Editing a nanobody against an Asgard group phosphoesterase

The surface this nanobody covers on its target, a phosphoesterase from the Asgard group, consists mostly of helices and neighboring loops, with charged and hydrophobic side chains lying close together. All structures and binding changes described here come from computation, with nothing measured in the lab.

The target sequence, which may be one domain of the protein: MKIGVISDTHDNLSAVKEAVKIFNEHEVSKILHAGDIISPFVIKEFKASLSPVTFVYGNNDGEILHLKKIIGENGFELAGRFYQDVLAGKRVAMIHGDTPIIQALIKSRMYDIIVSGHTHKRVEEKDGGVLHVNPGEACGYLTGERSICIVDLEKLSVKPIVF

The starting nanobody: QVQLVESGGGLVQAGDSLRLSCAASGLPFKSYALGWFRQAPGREREFVASIGSDRRTDYGTDSVKGRFAISRDNAKNTMYLQMNSLKPEDTAVYYCAARDLRSYRSGLRYWGQGTQVTVSS

Co-folded model of the target and the binder:
Amino acid sequence: MKIGVISDTHDNLSAVKEAVKIFNEHEVSKILHAGDIISPFVIKEFKASLSPVTFVYGNNDGEILHLKKIIGENGFELAGRFYQDVLAGKRVAMIHGDTPIIQALIKSRMYDIIVSGHTHKRVEEKDGGVLHVNPGEACGYLTGERSICIVDLEKLSVKPIVF
Amino acid sequence: QVQLVESGGGLVQAGDSLRLSCAASGLPFKSYALGWFRQAPGREREFVASIGSDRRTDYGTDSVKGRFAISRDNAKNTMYLQMNSLKPEDTAVYYCAARDLRSYRSGLRYWGQGTQVTVSS
Repeated sequence: MKIGVISDTHDNLSAVKEAVKIFNEHEVSKILHAGDIISPFVIKEFKASLSPVTFVYGNNDGEILHLKKIIGENGFELAGRFYQDVLAGKRVAMIHGDTPIIQALIKSRMYDIIVSGHTHKRVEEKDGGVLHVNPGEACGYLTGERSICIVDLEKLSVKPIVF
Repeated sequence: QVQLVESGGGLVQAGDSLRLSCAASGLPFKSYALGWFRQAPGREREFVASIGSDRRTDYGTDSVKGRFAISRDNAKNTMYLQMNSLKPEDTAVYYCAARDLRSYRSGLRYWGQGTQVTVSS
């Protein structure tokens, strides 16, 4: 099972459109968006996706009730500030990471993979068998580099994609 | 039961056009995202195009984007792929796919049986 991981889109609609193309090309089973969306226009760009999308809030996401409504109307999921699930037998957690909880989640050993955003920096790190992934920023505004990643959940391997 | 049936494939010459159709039944078509994929012999399946319920489109490569056009007719529960300026490298089995985007936790993607497109040089 491959999942698409994206974060920090910050209303860069052309970057979102290209990311959706990449995720369709890789036939990902699910897309995880780690927050800082920001406007409902980003949600509408995901409508060409052939995969379901689950979002969490980031620190720059305003109008949360409006975002929740638009996400739901477009057939996607908003999990609030924290998402957890079991996907392909792997315990998955996602949080934006604007609070200092990532290390606590890692040390808990409750999860096989933790997805975050917020820092705009790509991360692929393992600690005691727990994989921590940050796809970097999709928007490219802070670093000049637009990135997403594909995660093979069975292998816990990460393919970063700069686009 | 959900069924997707492709039609409109065949043998053509380079530079010709074809229009593929994907007829859907057993699903609320209007609310689904739809797409085309293709697979050439000995190659992995590749993304060609998709169209959302609001008719937003996506295309796999720049070469395809300039030559192919995806569309949908919700009244007929049918998706189309207009393929223009066909090249031998477009030779493949073409598959339609469908997914319900109105499900918060949808895990199901439906596939057709495929239609052969062969482009001779």

Residues are numbered sequentially along each chain, not by an antibody scheme. At the start, the binder's CDR2 loop lies against target K17, K21, N24 and the stretch around K47. CDR3 reaches target L50 to P52 and G75 to E77, while framework residues F37, R45 and F47 together cover target N24, E25, E27 and L50. Each candidate is built from the best design so far, the incumbent, and compared with it.

A33V/D58L/S103N on the binder: predicted binding is sharply up against the starting design. Binder D58 hydrogen-bonds to target N24 and the K21 backbone, whereas L58 nestles among target K17, V20, K21 and A48. Leucine plausibly suits this patch because lysine stems are themselves hydrocarbon. In CDR1, V33 settles against target A48 and L50, while binder N103 stays peripheral. No single edit can take the credit, and all three enter the new incumbent.

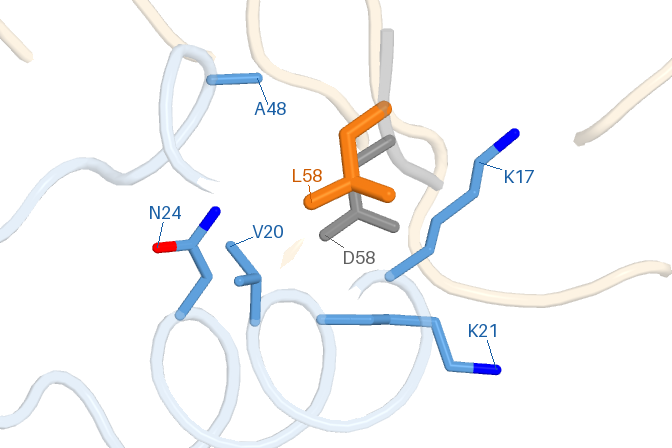
D58L beside target K17, V20, K21, N24 and A48, with the old side chain gray, the new one orange and target residues blue. Here and below, any dashes link polar atoms that lie close in one sampled model; the discussion ignores those that don't recur across predictions.

The L34V/T57L/R99K change seems to do nothing to predicted binding, so the incumbent stays. Binder K99 still rests on target L50 and P52 but lacks arginine's hydrogen bond to the target S49 backbone, suggesting that this bond is dispensable. Positions 34 and 57 only graze the target before and after.

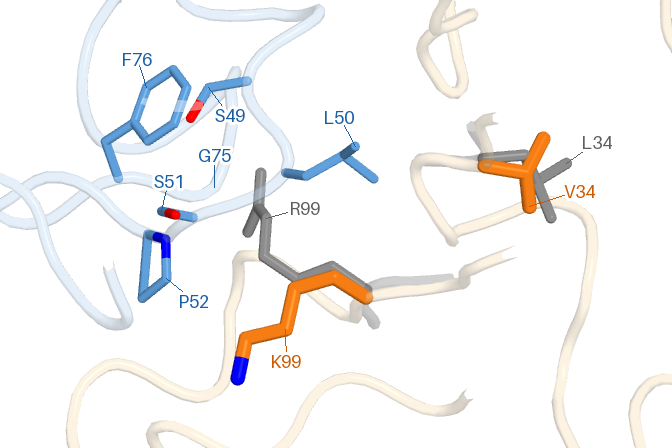
R99K and L34V with target S49 to P52, G75 and F76.

Next comes the Y59L/R109I candidate, whose modelled binding is weaker than the incumbent's. Binder R109 hydrogen-bonds to target S51 and the backbones of V28 and L50, which an isoleucine side chain cannot do. That loss is the likelier cause, since position 59 merely brushes target K21 either way. The edits are dropped.

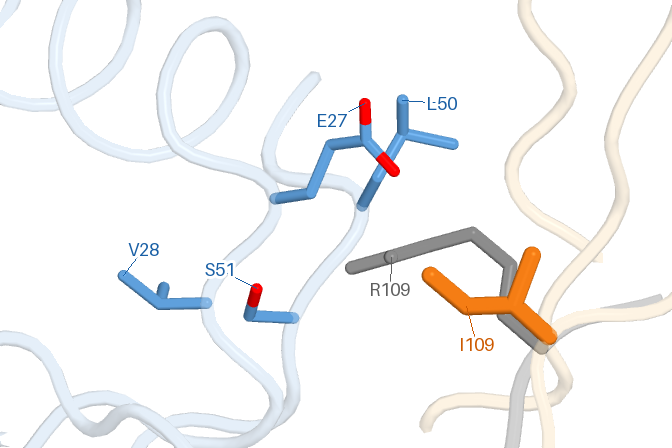
R109I with target E27, V28, L50 and S51.

For G52Q/T57N/S106R, the prediction is greatly reduced binding. Binder Q52 gains contact with target K47, N57 and R106 remain marginal, and binder G60 loses a backbone hydrogen bond to target K21. Glutamine may be too long for the site, but the contacts do not clearly explain so large a fall.

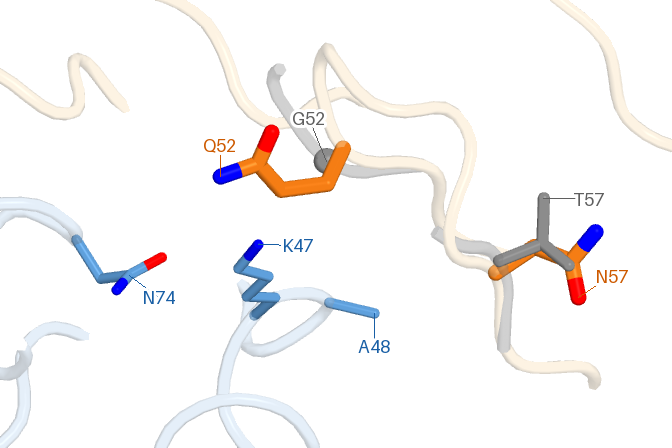
G52Q and T57N with target K47, A48 and N74.

With G35N/D54Q/G107A, the computed interaction is severely undermined, and no reliable bound structure emerges. In the incumbent, D54 forms a salt bridge with target K47, and G35 lies at the edge of target L50. Lost charge or crowding where a glycine stood could be responsible, but this candidate cannot separate them.

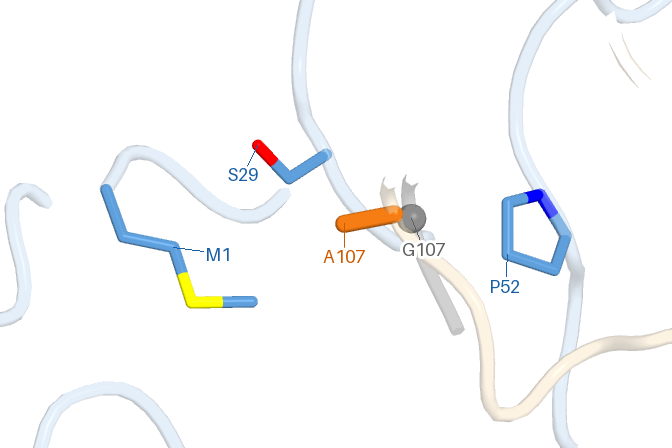
G107A laid onto the incumbent's pose, near target M1, S29 and P52.

S50N/A97T on the binder: predicted binding is far down against the incumbent, and the binder's placement is uncertain. Binder S50 hydrogen-bonds to target N24 and the A48 backbone while touching target L50. Asparagine may not fit that close setting. Binder A97 has no stable target contact, though threonine there could disturb the base of CDR3.

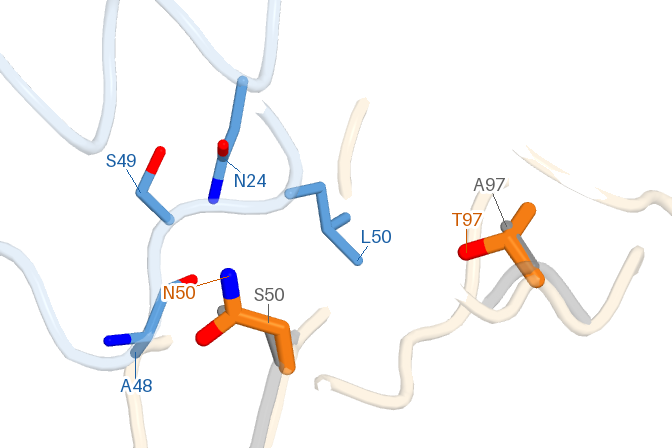
S50N and A97T laid onto the incumbent's pose, with target N24 and A48 to L50.

The V33Y/R99S change seems to hurt predicted binding badly. The incumbent's V33 and R99 both press on target L50, with R99 extending along target S51 and P52. A bulky ring at one position and a much shorter chain at the other could spoil that fit, although the new complex is too uncertain to inspect.

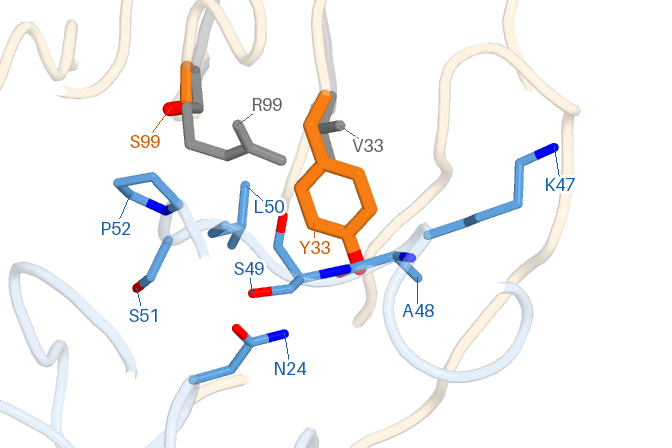
V33Y and R99S laid onto the incumbent's pose, with target N24 and K47 to P52.

The candidate assessed here is L101A/R109G, and its expected binding is much weaker than the incumbent's. Binder L101 has little contact to lose, but G109 gives up arginine's hydrogen bonds to target V28, L50 and S51. Binder W111 also parts from target E27. Together with the isoleucine result, this points to R109 as an anchor, though neither edit is tested alone.

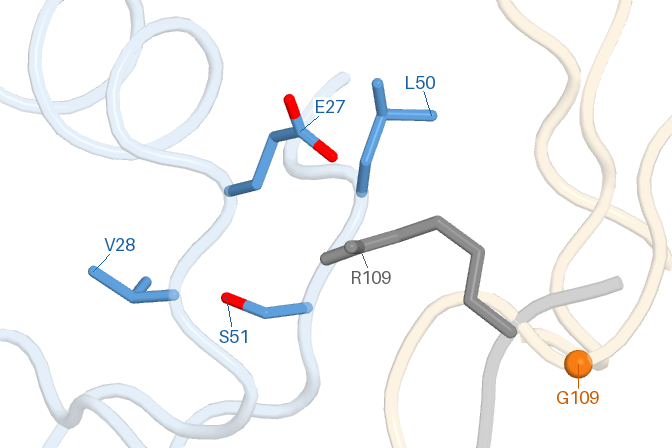
R109G with target E27, V28, L50 and S51.

For G52S, the prediction is enhanced binding. Binder S52 lies against target K47, which glycine scarcely reaches, and binder R56 now leans on the same lysine, although V33 loses contact with target L50. As the only edit, serine earns the credit and joins the incumbent. A small side chain seems to fill space that the earlier glutamine may have overfilled.

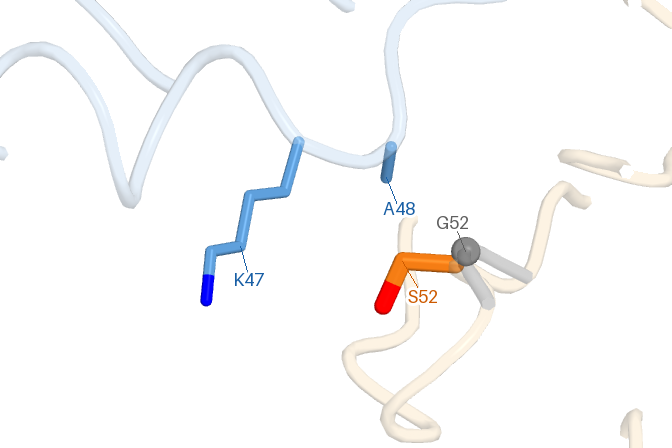
G52S with target K47 and A48.

With D54T/L58F/L101R, the modelled interaction is heavily undermined, leaving no trustworthy pose. Threonine cannot keep binder D54's salt bridge to target K47, and phenylalanine may be too large for the patch around target V20. Binder R101 also puts a charge where leucine skims target N74 and G75. Any of these could contribute.

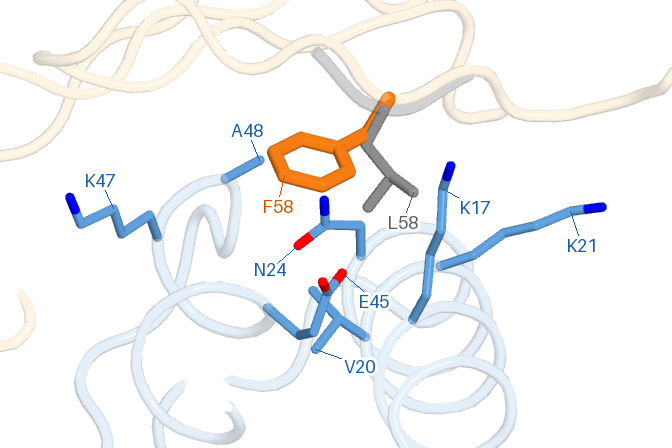
L58F laid onto the incumbent's pose, with target residues including K17, V20, K21 and A48.

G35E/Y104S/L108Y on the binder: computed binding is steeply down against the incumbent, with no dependable structure. Serine removes the binder Y104 ring that rests on target F76 and E77, while binder L108 has no lasting contact to forfeit. Glutamate at 35 would bring bulk and charge near hydrophobic target L50, a plausible mismatch.

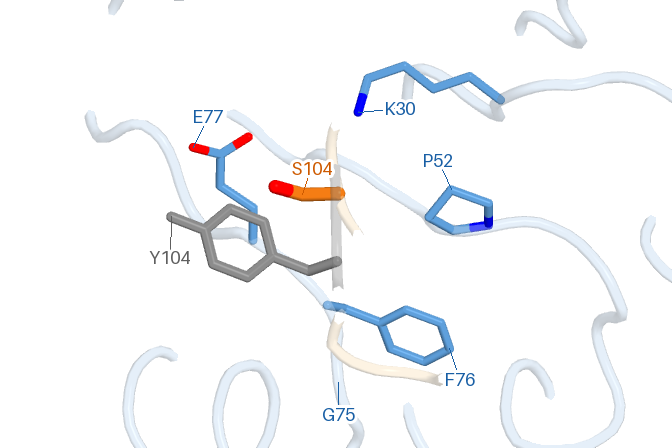
Y104S laid onto the incumbent's pose, with target K30, P52 and G75 to E77.

The V33M/G107W change seems to hurt greatly in the prediction. In the incumbent, V33 sits against target A48, and G107 lightly touches target S29 and P52. Both replacements are much larger, so crowding is possible, but the bound arrangement is too doubtful to show where.

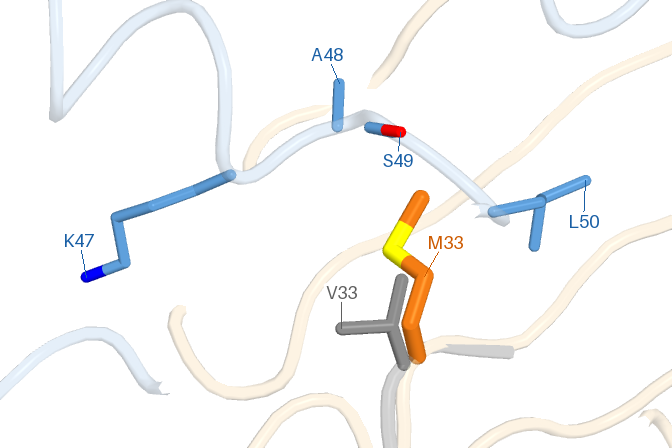
V33M with target K47, A48, S49 and L50.

Next is R56D/G107L, whose predicted binding is stronger than the incumbent's. Binder R56 hydrogen-bonds to the target K44 backbone and forms a salt bridge with target E45, whereas D56 pairs with target K47. Binder L107 reaches target M1 and K30, adding hydrophobic contact that glycine cannot supply. Either edit or both may account for the gain, and both are carried forward.

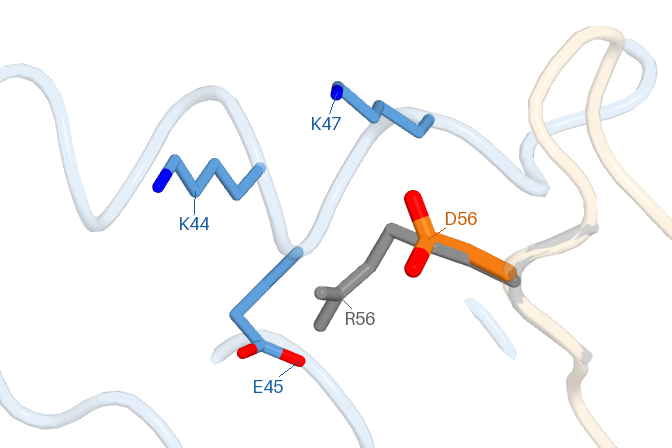
R56D with target K44, E45 and K47.

For R102L/L108E, the prediction is essentially unchanged binding, and the incumbent stands. Neither position holds a steady contact with the target before or after, which probably explains the tolerance for such different chemistry. The salt bridge from binder D56 to target K47 disappears without evident cost.

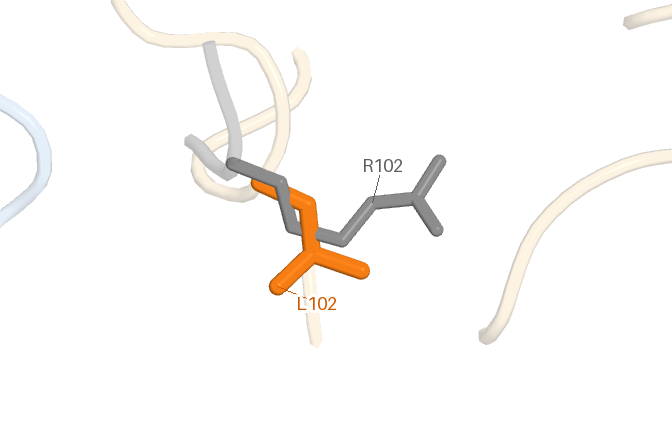
R102L, with no target residue close enough to be drawn.

With K30S/R99Y/R109K, the expected interaction is undermined. Binder position 30 makes no stable contact, and Y99 covers target L50 to P52 as arginine does. Binder K109 keeps hydrogen bonds to target V28 and S51 but loses the one to the L50 backbone, and binder Y104 slips off target F76. Lysine's compact tip may bridge these loops less well than arginine's broad guanidinium group.

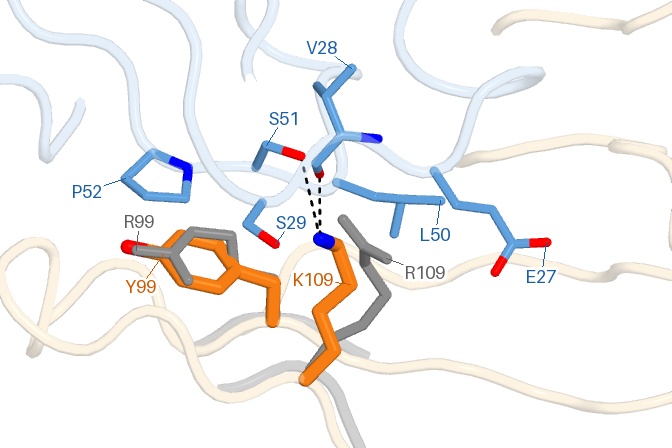
R109K and R99Y with target E27 to S29 and L50 to P52.

V33L on the binder: modelled binding is far down against the incumbent. Leucine retains valine's contacts with target A48 and L50 and adds S49, so the contacts alone do not explain the fall. A tight limit on size is a reasonable inference, and it also fits the poor candidates containing tyrosine or methionine here.

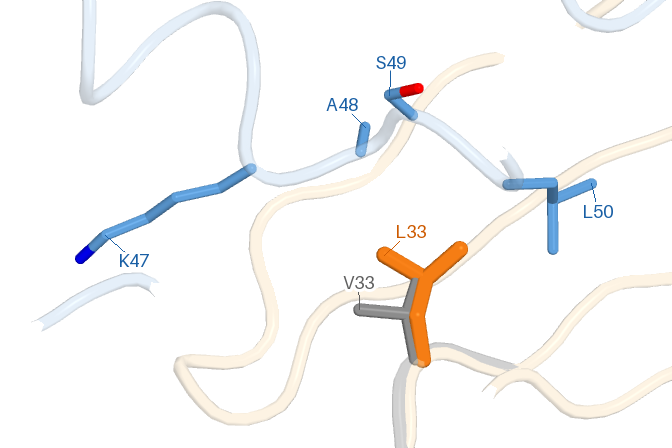
V33L with target K47, A48, S49 and L50.

The D54Q/Y59D/Y104S change seems to leave predicted binding where it is, and is not kept. Binder Q54 replaces the salt bridge to target K47 with a hydrogen bond, and binder D56 loses its bridge too. Binder S104 keeps target F76 but releases E77, while D59 remains marginal. D54Q and Y104S each appear in an earlier, much poorer candidate, so their tolerance here shifts suspicion toward the G35 edits that accompany them there.

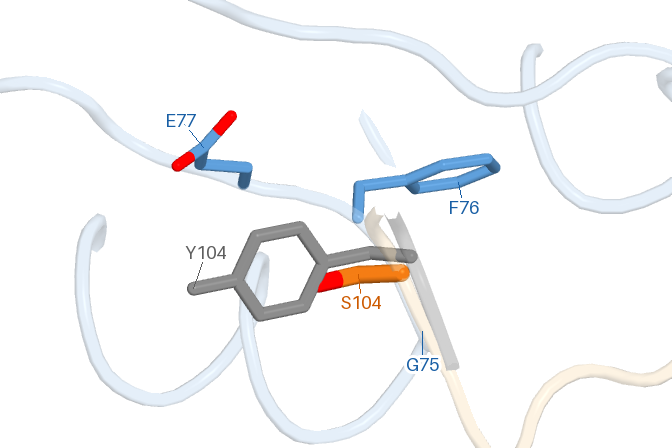
Y104S with target G75, F76 and E77.

The L58I/L107T candidate has computed binding on par with the incumbent's, so the incumbent remains. Binder I58 covers the same target residues as leucine, suggesting that either aliphatic shape serves. Binder T107 exchanges target M1 and K30 for S29, and the bridge from binder D56 to target K47 is again absent. Neither contact introduced by R56D/G107L therefore looks essential, which leaves the source of that gain unsettled.

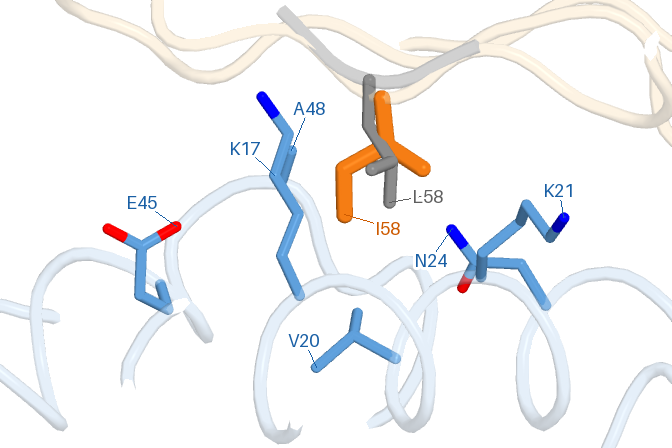
L58I with target residues including K17, V20, K21 and A48.

The best design overall carries A33V/G52S/R56D/D58L/S103N/G107L and is predicted to bind far better than the start, with a confidently modelled interface.

Its sequence: QVQLVESGGGLVQAGDSLRLSCAASGLPFKSYVLGWFRQAPGREREFVASISSDRDTLYGTDSVKGRFAISRDNAKNTMYLQMNSLKPEDTAVYYCAARDLRNYRSLLRYWGQGTQVTVSS

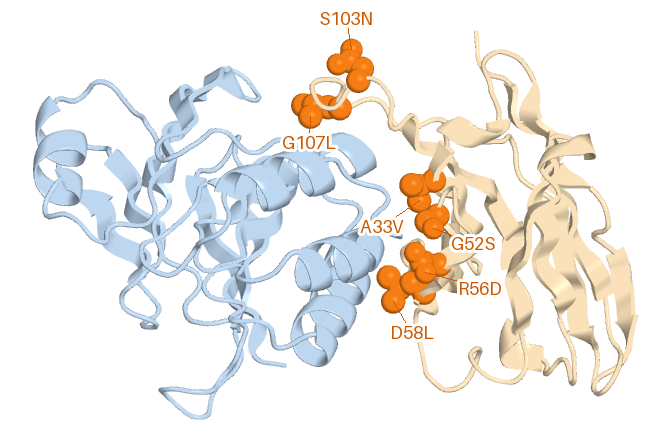
The whole final complex, with the target pale blue, the binder pale orange and the side chains that differ from the start as orange spheres.

The predictions favor a binder that fits closely around the target stretch from K47 to P52. Binder V33, F37, F47, S50 and R99 surround target L50, while R109 ties that loop to the target V28 backbone with hydrogen bonds. Arginine looks preferable at 109, since every candidate replacing it fares worse, though always alongside other edits. The unedited framework adds a salt bridge from R45 to target E27.

Around this core, the predictions favor leucine or isoleucine at binder 58, facing target K17, V20, K21 and A48, and a small serine at 52 against target K47. Aspartates at binder 54 and 56 complement that lysine, although their salt bridges appear dispensable. Leucine or threonine serves at 107, and positions 102 and 108 appear to have some freedom.

The main thing to avoid is extra bulk near target A48 to L50. The evidence is clearest at binder 33, where even the step from valine to leucine sharply lowers predicted binding. More tentatively, the predictions favor keeping binder G35 and S50 and avoiding glutamine at 52 or an aromatic ring at 58.